A helical tyrosine, flanked by a threonine and several phenylalanines, marks the site studied here on the ArnR1-like winged helix-turn-helix domain-containing protein from Nitrososphaerota. Binding was never measured, and all structures and outcomes below are computational predictions.

Target sequence: MKYRDKTEIITLILRSASKENGAFKTRIMYDAFLSFSQLEVYFPLLLRKGLLVDGEIKKTYKITGKGSHVLELCNSLSHMIDTRKTNKDEKNNTCPTLWRSSNS

Starting minibinder, 91 residues: SLLARIKDFFLRFAGDQGVEDIRPYAPSDRAFMFHTIPGDRRVLIEVELLPGGRVRVILFNDNTDKKREYEIPVGDLPKVISPAKFAELLQ

Co-folded model of the target and the binder:
């Protein structure tokens, strides 16, 4: 199995849960490319650490203030270590290729 | 490839069952998933290729928390993955 960095997985989960009213579990799984086994590892962890909470809508999950801080730090790190050819390329601020699990 | 043929089986099966707005993705090089876009049917199908010509299949309905999990030989897919069992999941 190709392995993704834990930080990348957590970032994608938090980003999905940060949208408007939070996100359903299956939406988070799609946005973060999770299998069920990965969901079973990360969801309890994020809830226990206080990065995620139950949303206002039943069966949704929403990012917390602590979770937002973690997401901001991850986004900032990604931006700083982006190895793109020029500084003029300011596209989406996703986690950079450098620490994508398969290509670093 | 074997995984591609299994993926095609589930694409046709999901389409036949009226699972709309399907967004397939691959969480690994040995698995794929079908996920409906958020809505009333919030359904997910996960398939993982296992050693020895076997597959693990999860059918999940996020609306009801119903989940069916199978670990079967690939050749048994048509026998086990049926409209009746899928209809039960959707209720």
């Amino acid at each position: 199995m190709k392995y993704r960095d834990k930080t990348e997985i957590i970032t994608l989960i938090l980003r999905s849960a940060s949208k408007e009213n939070g996100a359903f579990k299956t939406r988070i799984m799609y946005d973060a490319f999770l299998s069920f086994s990965q969901l079973e590892v990360y969801f309890p962890l994020l809830l226990r650490k206080g990065l995620l909470v139950d949303g206002e809508i039943k069966k949704t999950y929403k990012i917390t203030g602590k979770g937002s801080h973690v997401l901001e730090l991850c986004n900032s790190l990604s931006h700083m270590i982006d190895t793109r050819k020029t500084n003029k390329d300011e596209k989406n601020n996703t986690c950079p290729t450098l620490w994508r699990s398969s290509n670093s | 490839s074997l995984l591609a043929r299994i993926k095609d089986f589930f694409l046709r099966f999901a389409g036949d069952q009226g699972v709309e707005d399907i967004r397939p993705y691959a969480p690994s090089d040995r698995a794929f998933m079908f996920h409906t876009i958020p809505g009333d049917r919030r359904v997910l199908i996960e398939v993982e290729l296992l050693p020895g010509g076997r597959v693990r299949v999860i059918l999940f309905n996020d609306n009801t928390d119903k989940k069916r999990e199978y670990e079967i030989p690939v050749g048994d897919l048509p026998k086990v993955i049926s409209p009746a069992k899928f209809a039960e999941l959707l209720q």

The binder presented its strands and loops to the target surface around Thr26, Tyr30 and Phe36. Each round was compared with the parent sequence, the best design up to that point.

### Round 1: D62Y

D62Y replaced a binder loop aspartate that touched target Thr26 and hydrogen-bonded through its backbone to target Lys59. The mutation was computed to be strongly unfavorable. Tyrosine still met Thr26, but the hydrogen bond disappeared and the binder shifted, suggesting that this loop had little room for a ring.

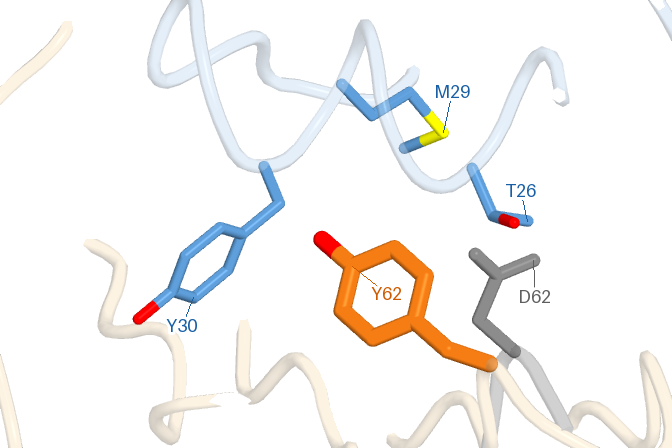
D62Y (old side chain gray, new orange) beside target Thr26, Met29 and Tyr30 (blue), with the old binder overlaid on the new pose. The close-ups each come from a single predicted structure, whose polar contacts are dashed; some don't hold up in repeat predictions, and the text doesn't count them.

### Round 2: M33A

Binder Met33, on the second strand, rested against target Ser35. M33A was computed to be favorable and was carried forward. Alanine made no lasting contact, but binder Asp62 gained hydrogen bonds to the backbone of target Lys25 and Thr26. Removing bulk may have let the binder settle more snugly.

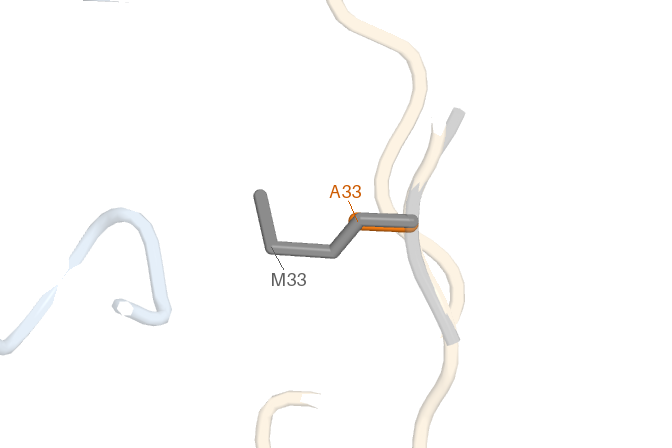
M33A, with the old binder overlaid on the new pose.

### Round 3: Y25E and I37F

Binder Tyr25, on the first strand, lay against target Met29, Tyr30 and Phe33 and hydrogen-bonded to the Leu34 backbone, while binder loop residue Ile37 grazed target Arg27. Together, Y25E and I37F were computed to be unfavorable. Phenylalanine reached Arg27 and Tyr30, but glutamate retained only Tyr30, a loss that probably outweighed the gain.

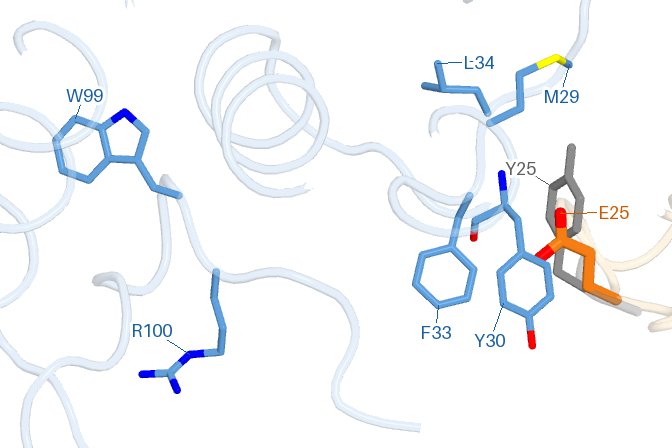
Y25E with target Met29, Tyr30, Phe33 and Leu34.

### Round 4: F10V and F32V

F10V, in the first helix, and F32V, on the second strand, shortened binder residues that had no persistent target contact. The computed effect was favorable, and both entered the parent sequence. Neither valine engaged the target steadily in this round, although binder His35 gained contact with target Arg27. The benefit may have been indirect and could not be assigned to either mutation.

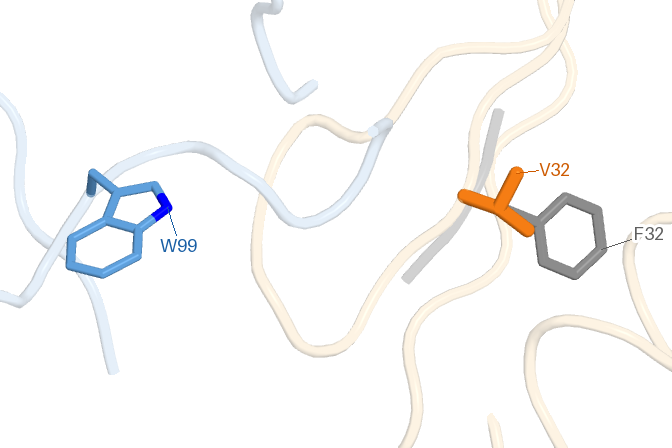
F32V with target Trp99.

### Round 5: Y25W and N63Y

Y25W enlarged the binder ring facing target Met29, Tyr30 and Phe33, and N63Y replaced a loop asparagine that brushed target Lys59. The pair was computed to be neutral and was not retained. Tryptophan preserved the tyrosine's contacts, including the hydrogen bond, while binder Tyr63 met target Phe24. Another aromatic hydrogen-bond donor thus seemed acceptable at position 25.

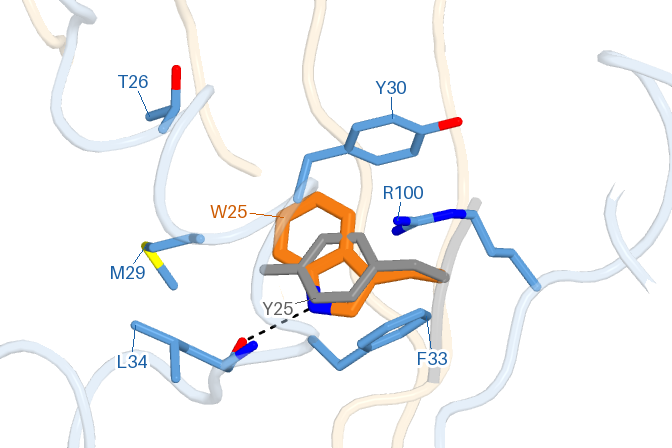
Y25W with target Met29, Tyr30, Phe33 and Leu34.

### Round 6: T36V and R42E

Binder Thr36, on the second strand, had no stable target partner, whereas binder loop residue Arg42 leaned on target Phe24. T36V with R42E was computed to be favorable, giving a new parent sequence. Valine remained out of contact, while glutamate kept Phe24 and added a hydrogen bond to target Thr26. A carboxylate may suit that hydroxyl and its basic neighbors, although neither mutation was tested alone. The improvement came despite losses elsewhere, including salt bridges to target Lys25 and Glu40.

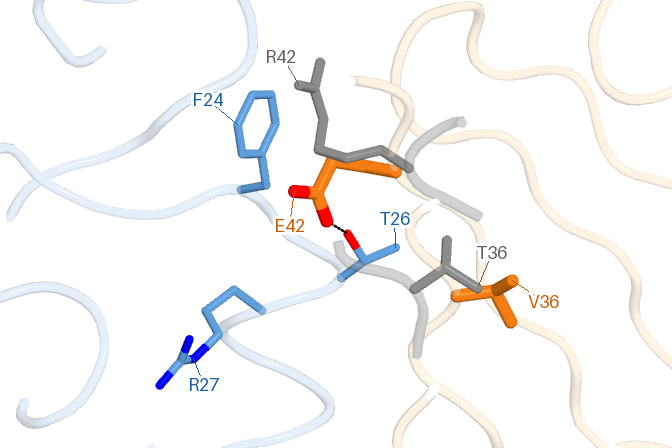
R42E and T36V near target Phe24, Thr26 and Arg27, with the old binder overlaid on the new pose.

### Round 7: V43E and D65F

V43E altered a third-strand binder residue that scarcely reached target Thr26, and D65F replaced the fifth-strand aspartate that formed a salt bridge with target Lys59. This combination was computed to be highly unfavorable. Glutamate stayed marginal to the interface, and phenylalanine lay against Lys59 without balancing its charge. The lost bridge was a plausible cause, though a charge at position 43 might also have strained the binder's fold.

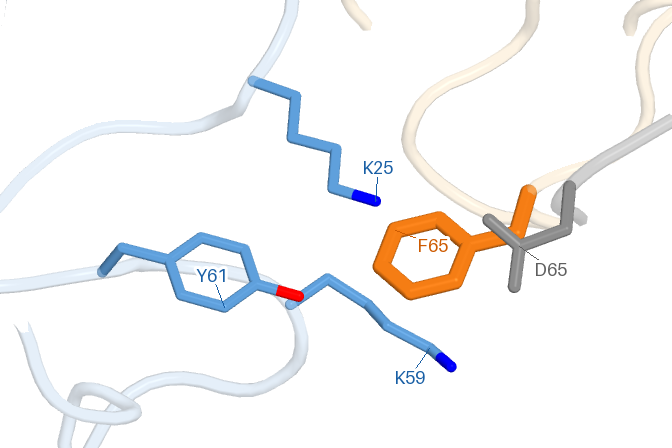
D65F with target Lys25, Lys59 and Tyr61.

### Round 8: P24L

Binder Pro24, on the first strand, sat against target Trp99. P24L was computed to be unfavorable. Leucine also touched Trp99, but the binder moved, separating its His35 from target Arg27 and its Glu42 from target Phe24. Proline's compact, rigid ring may have helped position the strand.

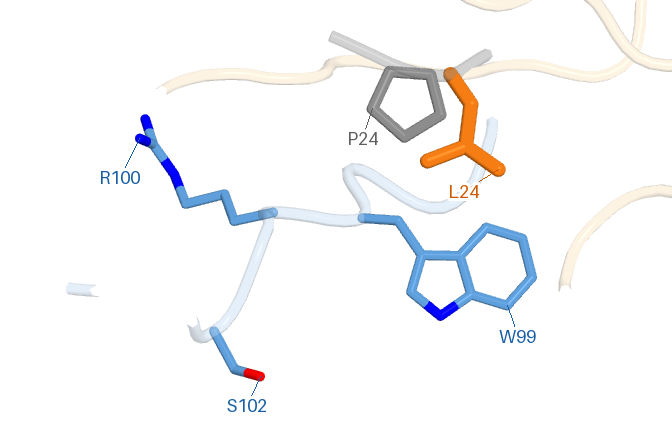
P24L with target Trp99, Arg100 and Ser102.

### Round 9: Y25T and F60V

Y25T removed the binder ring that met target Met29, Tyr30 and Phe33, and F60V removed a fourth-strand ring touching target Thr26 and Phe36. The computed result was severely unfavorable. The binder could not be placed reliably, so no new contacts could be read. Small branched side chains probably covered too little of these patches.

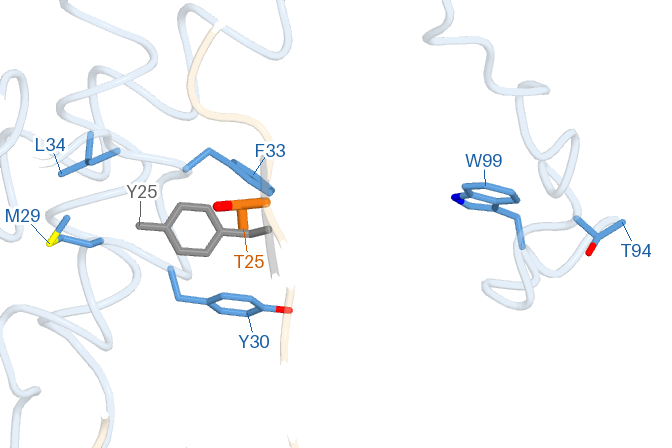
Y25T with target Met29, Tyr30, Phe33 and Leu34.

### Round 10: P24W

P24W put tryptophan in place of the binder proline adjoining target Trp99, a change computed to be unfavorable. The new residue touched target Trp99, Arg100 and Ser101 and hydrogen-bonded to Ser101 through its backbone. These added contacts did not explain the decline, which, as with leucine, suggested a role for proline's shape.

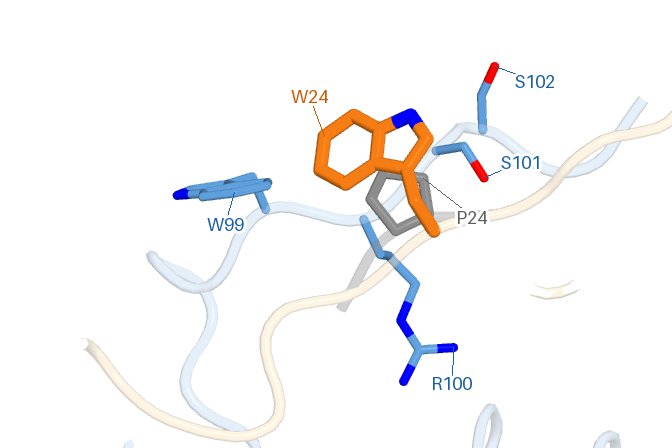
P24W with target Trp99, Arg100, Ser101 and Ser102.

### Round 11: R23E

Binder Arg23, on the first strand, touched target Tyr30 and lay near the like charge of target Arg27. The charge reversal R23E was computed to make little difference, and the parent sequence stood. Glutamate kept Tyr30 and formed a salt bridge with Arg27, perhaps one too exposed to water to contribute much.

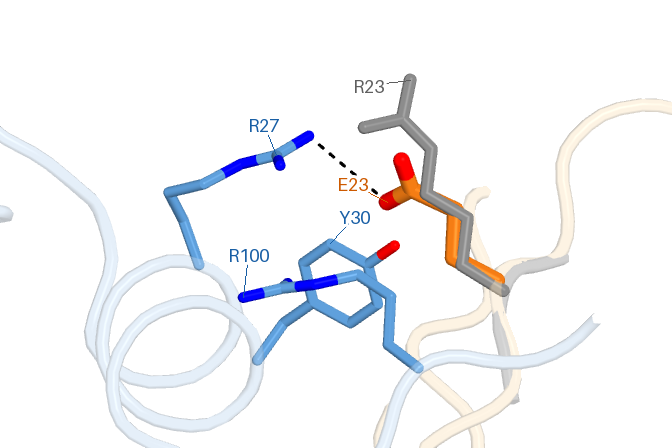
R23E with target Arg27, Tyr30 and Arg100.

### Round 12: D8I and I58G

Binder Asp8, in the first helix, lacked a regular target contact, while binder Ile58, on the fourth strand, pressed against target Phe36. D8I and I58G were jointly computed to be unfavorable. The new isoleucine found no target partner, and glycine hardly reached Phe36. Lost hydrophobic packing or a more flexible strand could account for this, although D8I may have contributed.

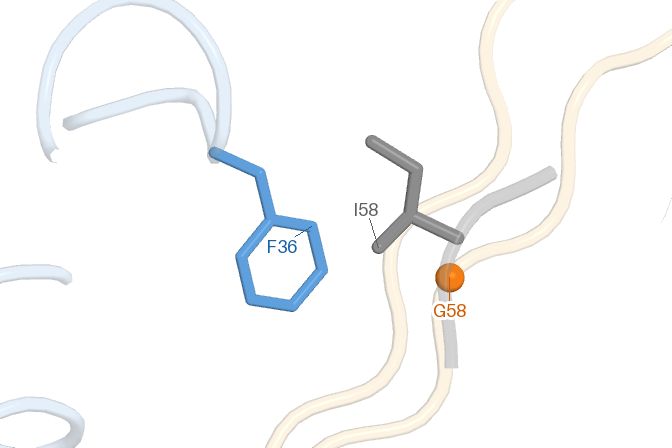
I58G with target Phe36.

### Round 13: A26M and I58V

A26M lengthened a binder loop residue touching target Trp99, and I58V trimmed the isoleucine against target Phe36. Their computed effect was neutral, so neither was kept. Methionine left Trp99 and only skimmed target Phe33, whereas valine maintained the Phe36 contact. A branched hydrophobic residue apparently sufficed at position 58.

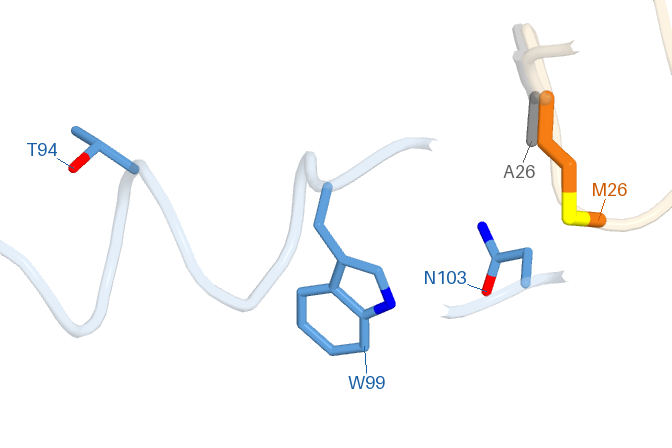
A26M with target Thr94, Trp99 and Asn103.

### Round 14: R23Y and P27S

R23Y replaced the binder arginine beside target Arg27 and Tyr30, and P27S the loop proline against target Ser35. The variant was computed to be comparable to the parent sequence, which remained in place. Tyrosine kept Tyr30 and serine kept Ser35. Removing the like-charge pairing again brought no evident benefit.

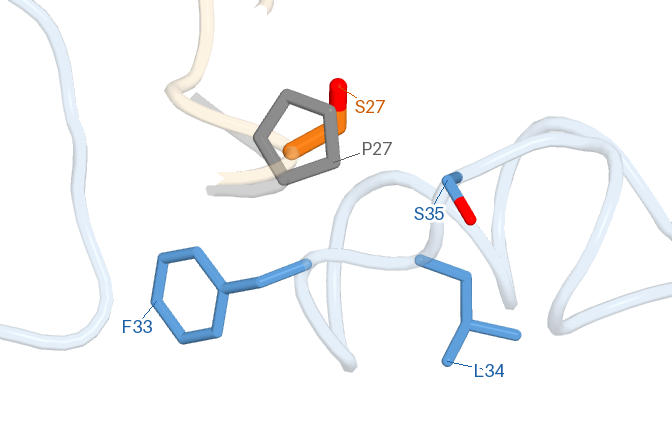
P27S with target Phe33, Leu34 and Ser35.

### Round 15: K7R and D29E

Binder Lys7, in the first helix, lay along target Trp99, while binder loop residue Asp29 had no consistent target partner. K7R with D29E was computed to be neutral and went no further. Arginine retained Trp99 and glutamate just reached target Lys2, a modest change consistent with both charges being conserved.

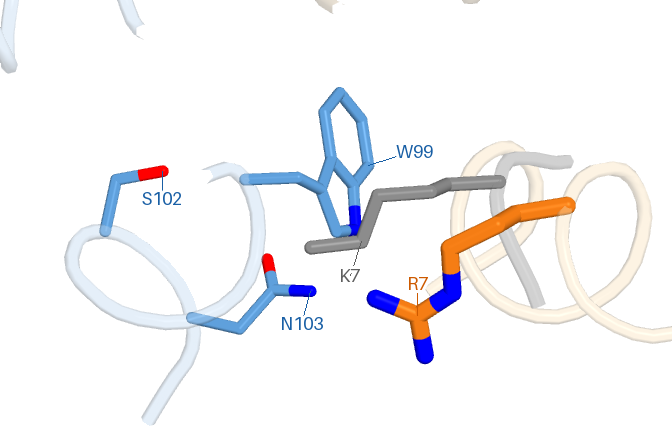
K7R with target Trp99, Ser102 and Asn103.

### Round 16: P27V

P27V exchanged the binder proline next to target Ser35 for valine. The computed outcome was essentially unchanged, and proline stayed. Valine touched target Leu34 as well as Ser35, but this loop position seemed indifferent among the small residues tried.

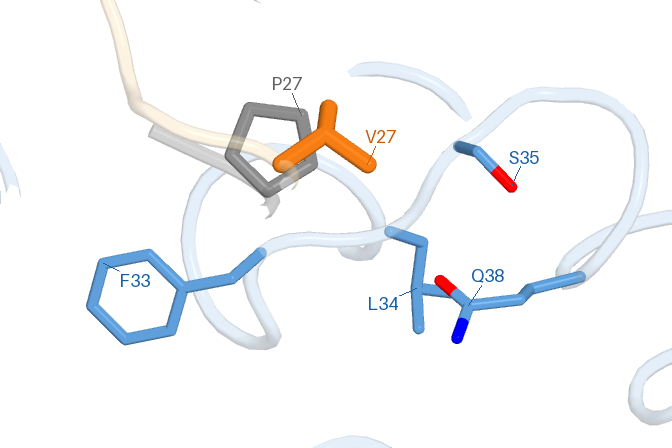
P27V with target Phe33, Leu34, Ser35 and Gln38.

### Round 17: Y25T and N63W

Y25T replaced the binder tyrosine spanning target Met29, Tyr30, Phe33 and Leu34, while N63W enlarged an asparagine lightly touching target Phe24 and Lys59. The pair was computed to be strongly unfavorable. Tryptophan met Phe24, but threonine held only Tyr30 and the binder shifted. Since an aromatic residue at position 63 had been tolerated in round 5, losing Tyr25 was the likelier cause.

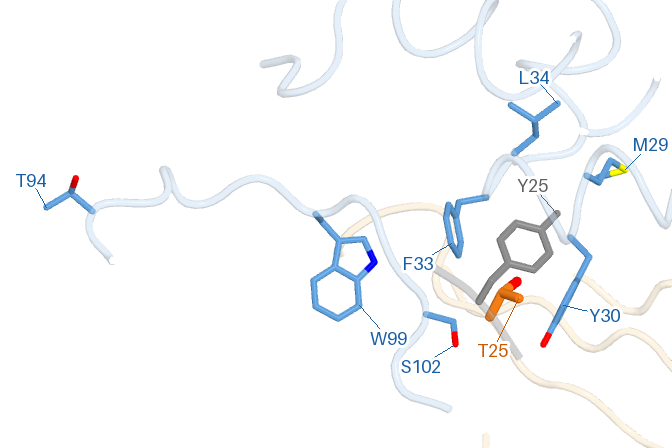
Y25T with target Met29, Tyr30, Phe33 and Leu34.

### The resulting design

The best design came from round 6 and carried F10V, F32V, M33A, T36V and R42E. It was computed to be far more favorable than the start, with a confidently predicted interface.

Final sequence: SLLARIKDFVLRFAGDQGVEDIRPYAPSDRAVAFHVIPGDREVLIEVELLPGGRVRVILFNDNTDKKREYEIPVGDLPKVISPAKFAELLQ

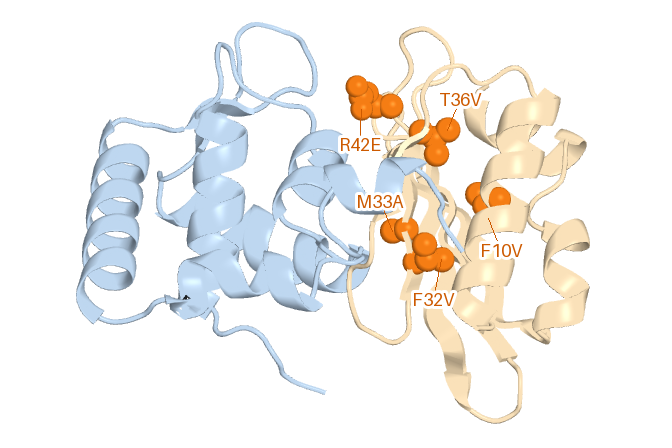
The final complex, with the target pale blue, the binder pale orange and the side chains that differ from the start as orange spheres.

The predictions favored a binder with an aromatic hydrogen-bond donor at position 25, covering target Met29, Tyr30 and Phe33 and reaching the Leu34 backbone. Target Phe36 was met by hydrophobic residues, isoleucine or valine at binder position 58 and phenylalanine at 60. Acidic side chains at binder positions 42, 62 and 65 suited the region around target Lys25, Thr26 and Lys59. Several of these preferences rested on paired mutations, whereas single mutations supported alanine at binder position 33 and proline at 24. Binder positions 23 and 27 were permissive. The predictions disfavored variants that lost the ring at 25, placed glycine at 58, enlarged Pro24, or exchanged Asp62 or Asp65 for an aromatic residue.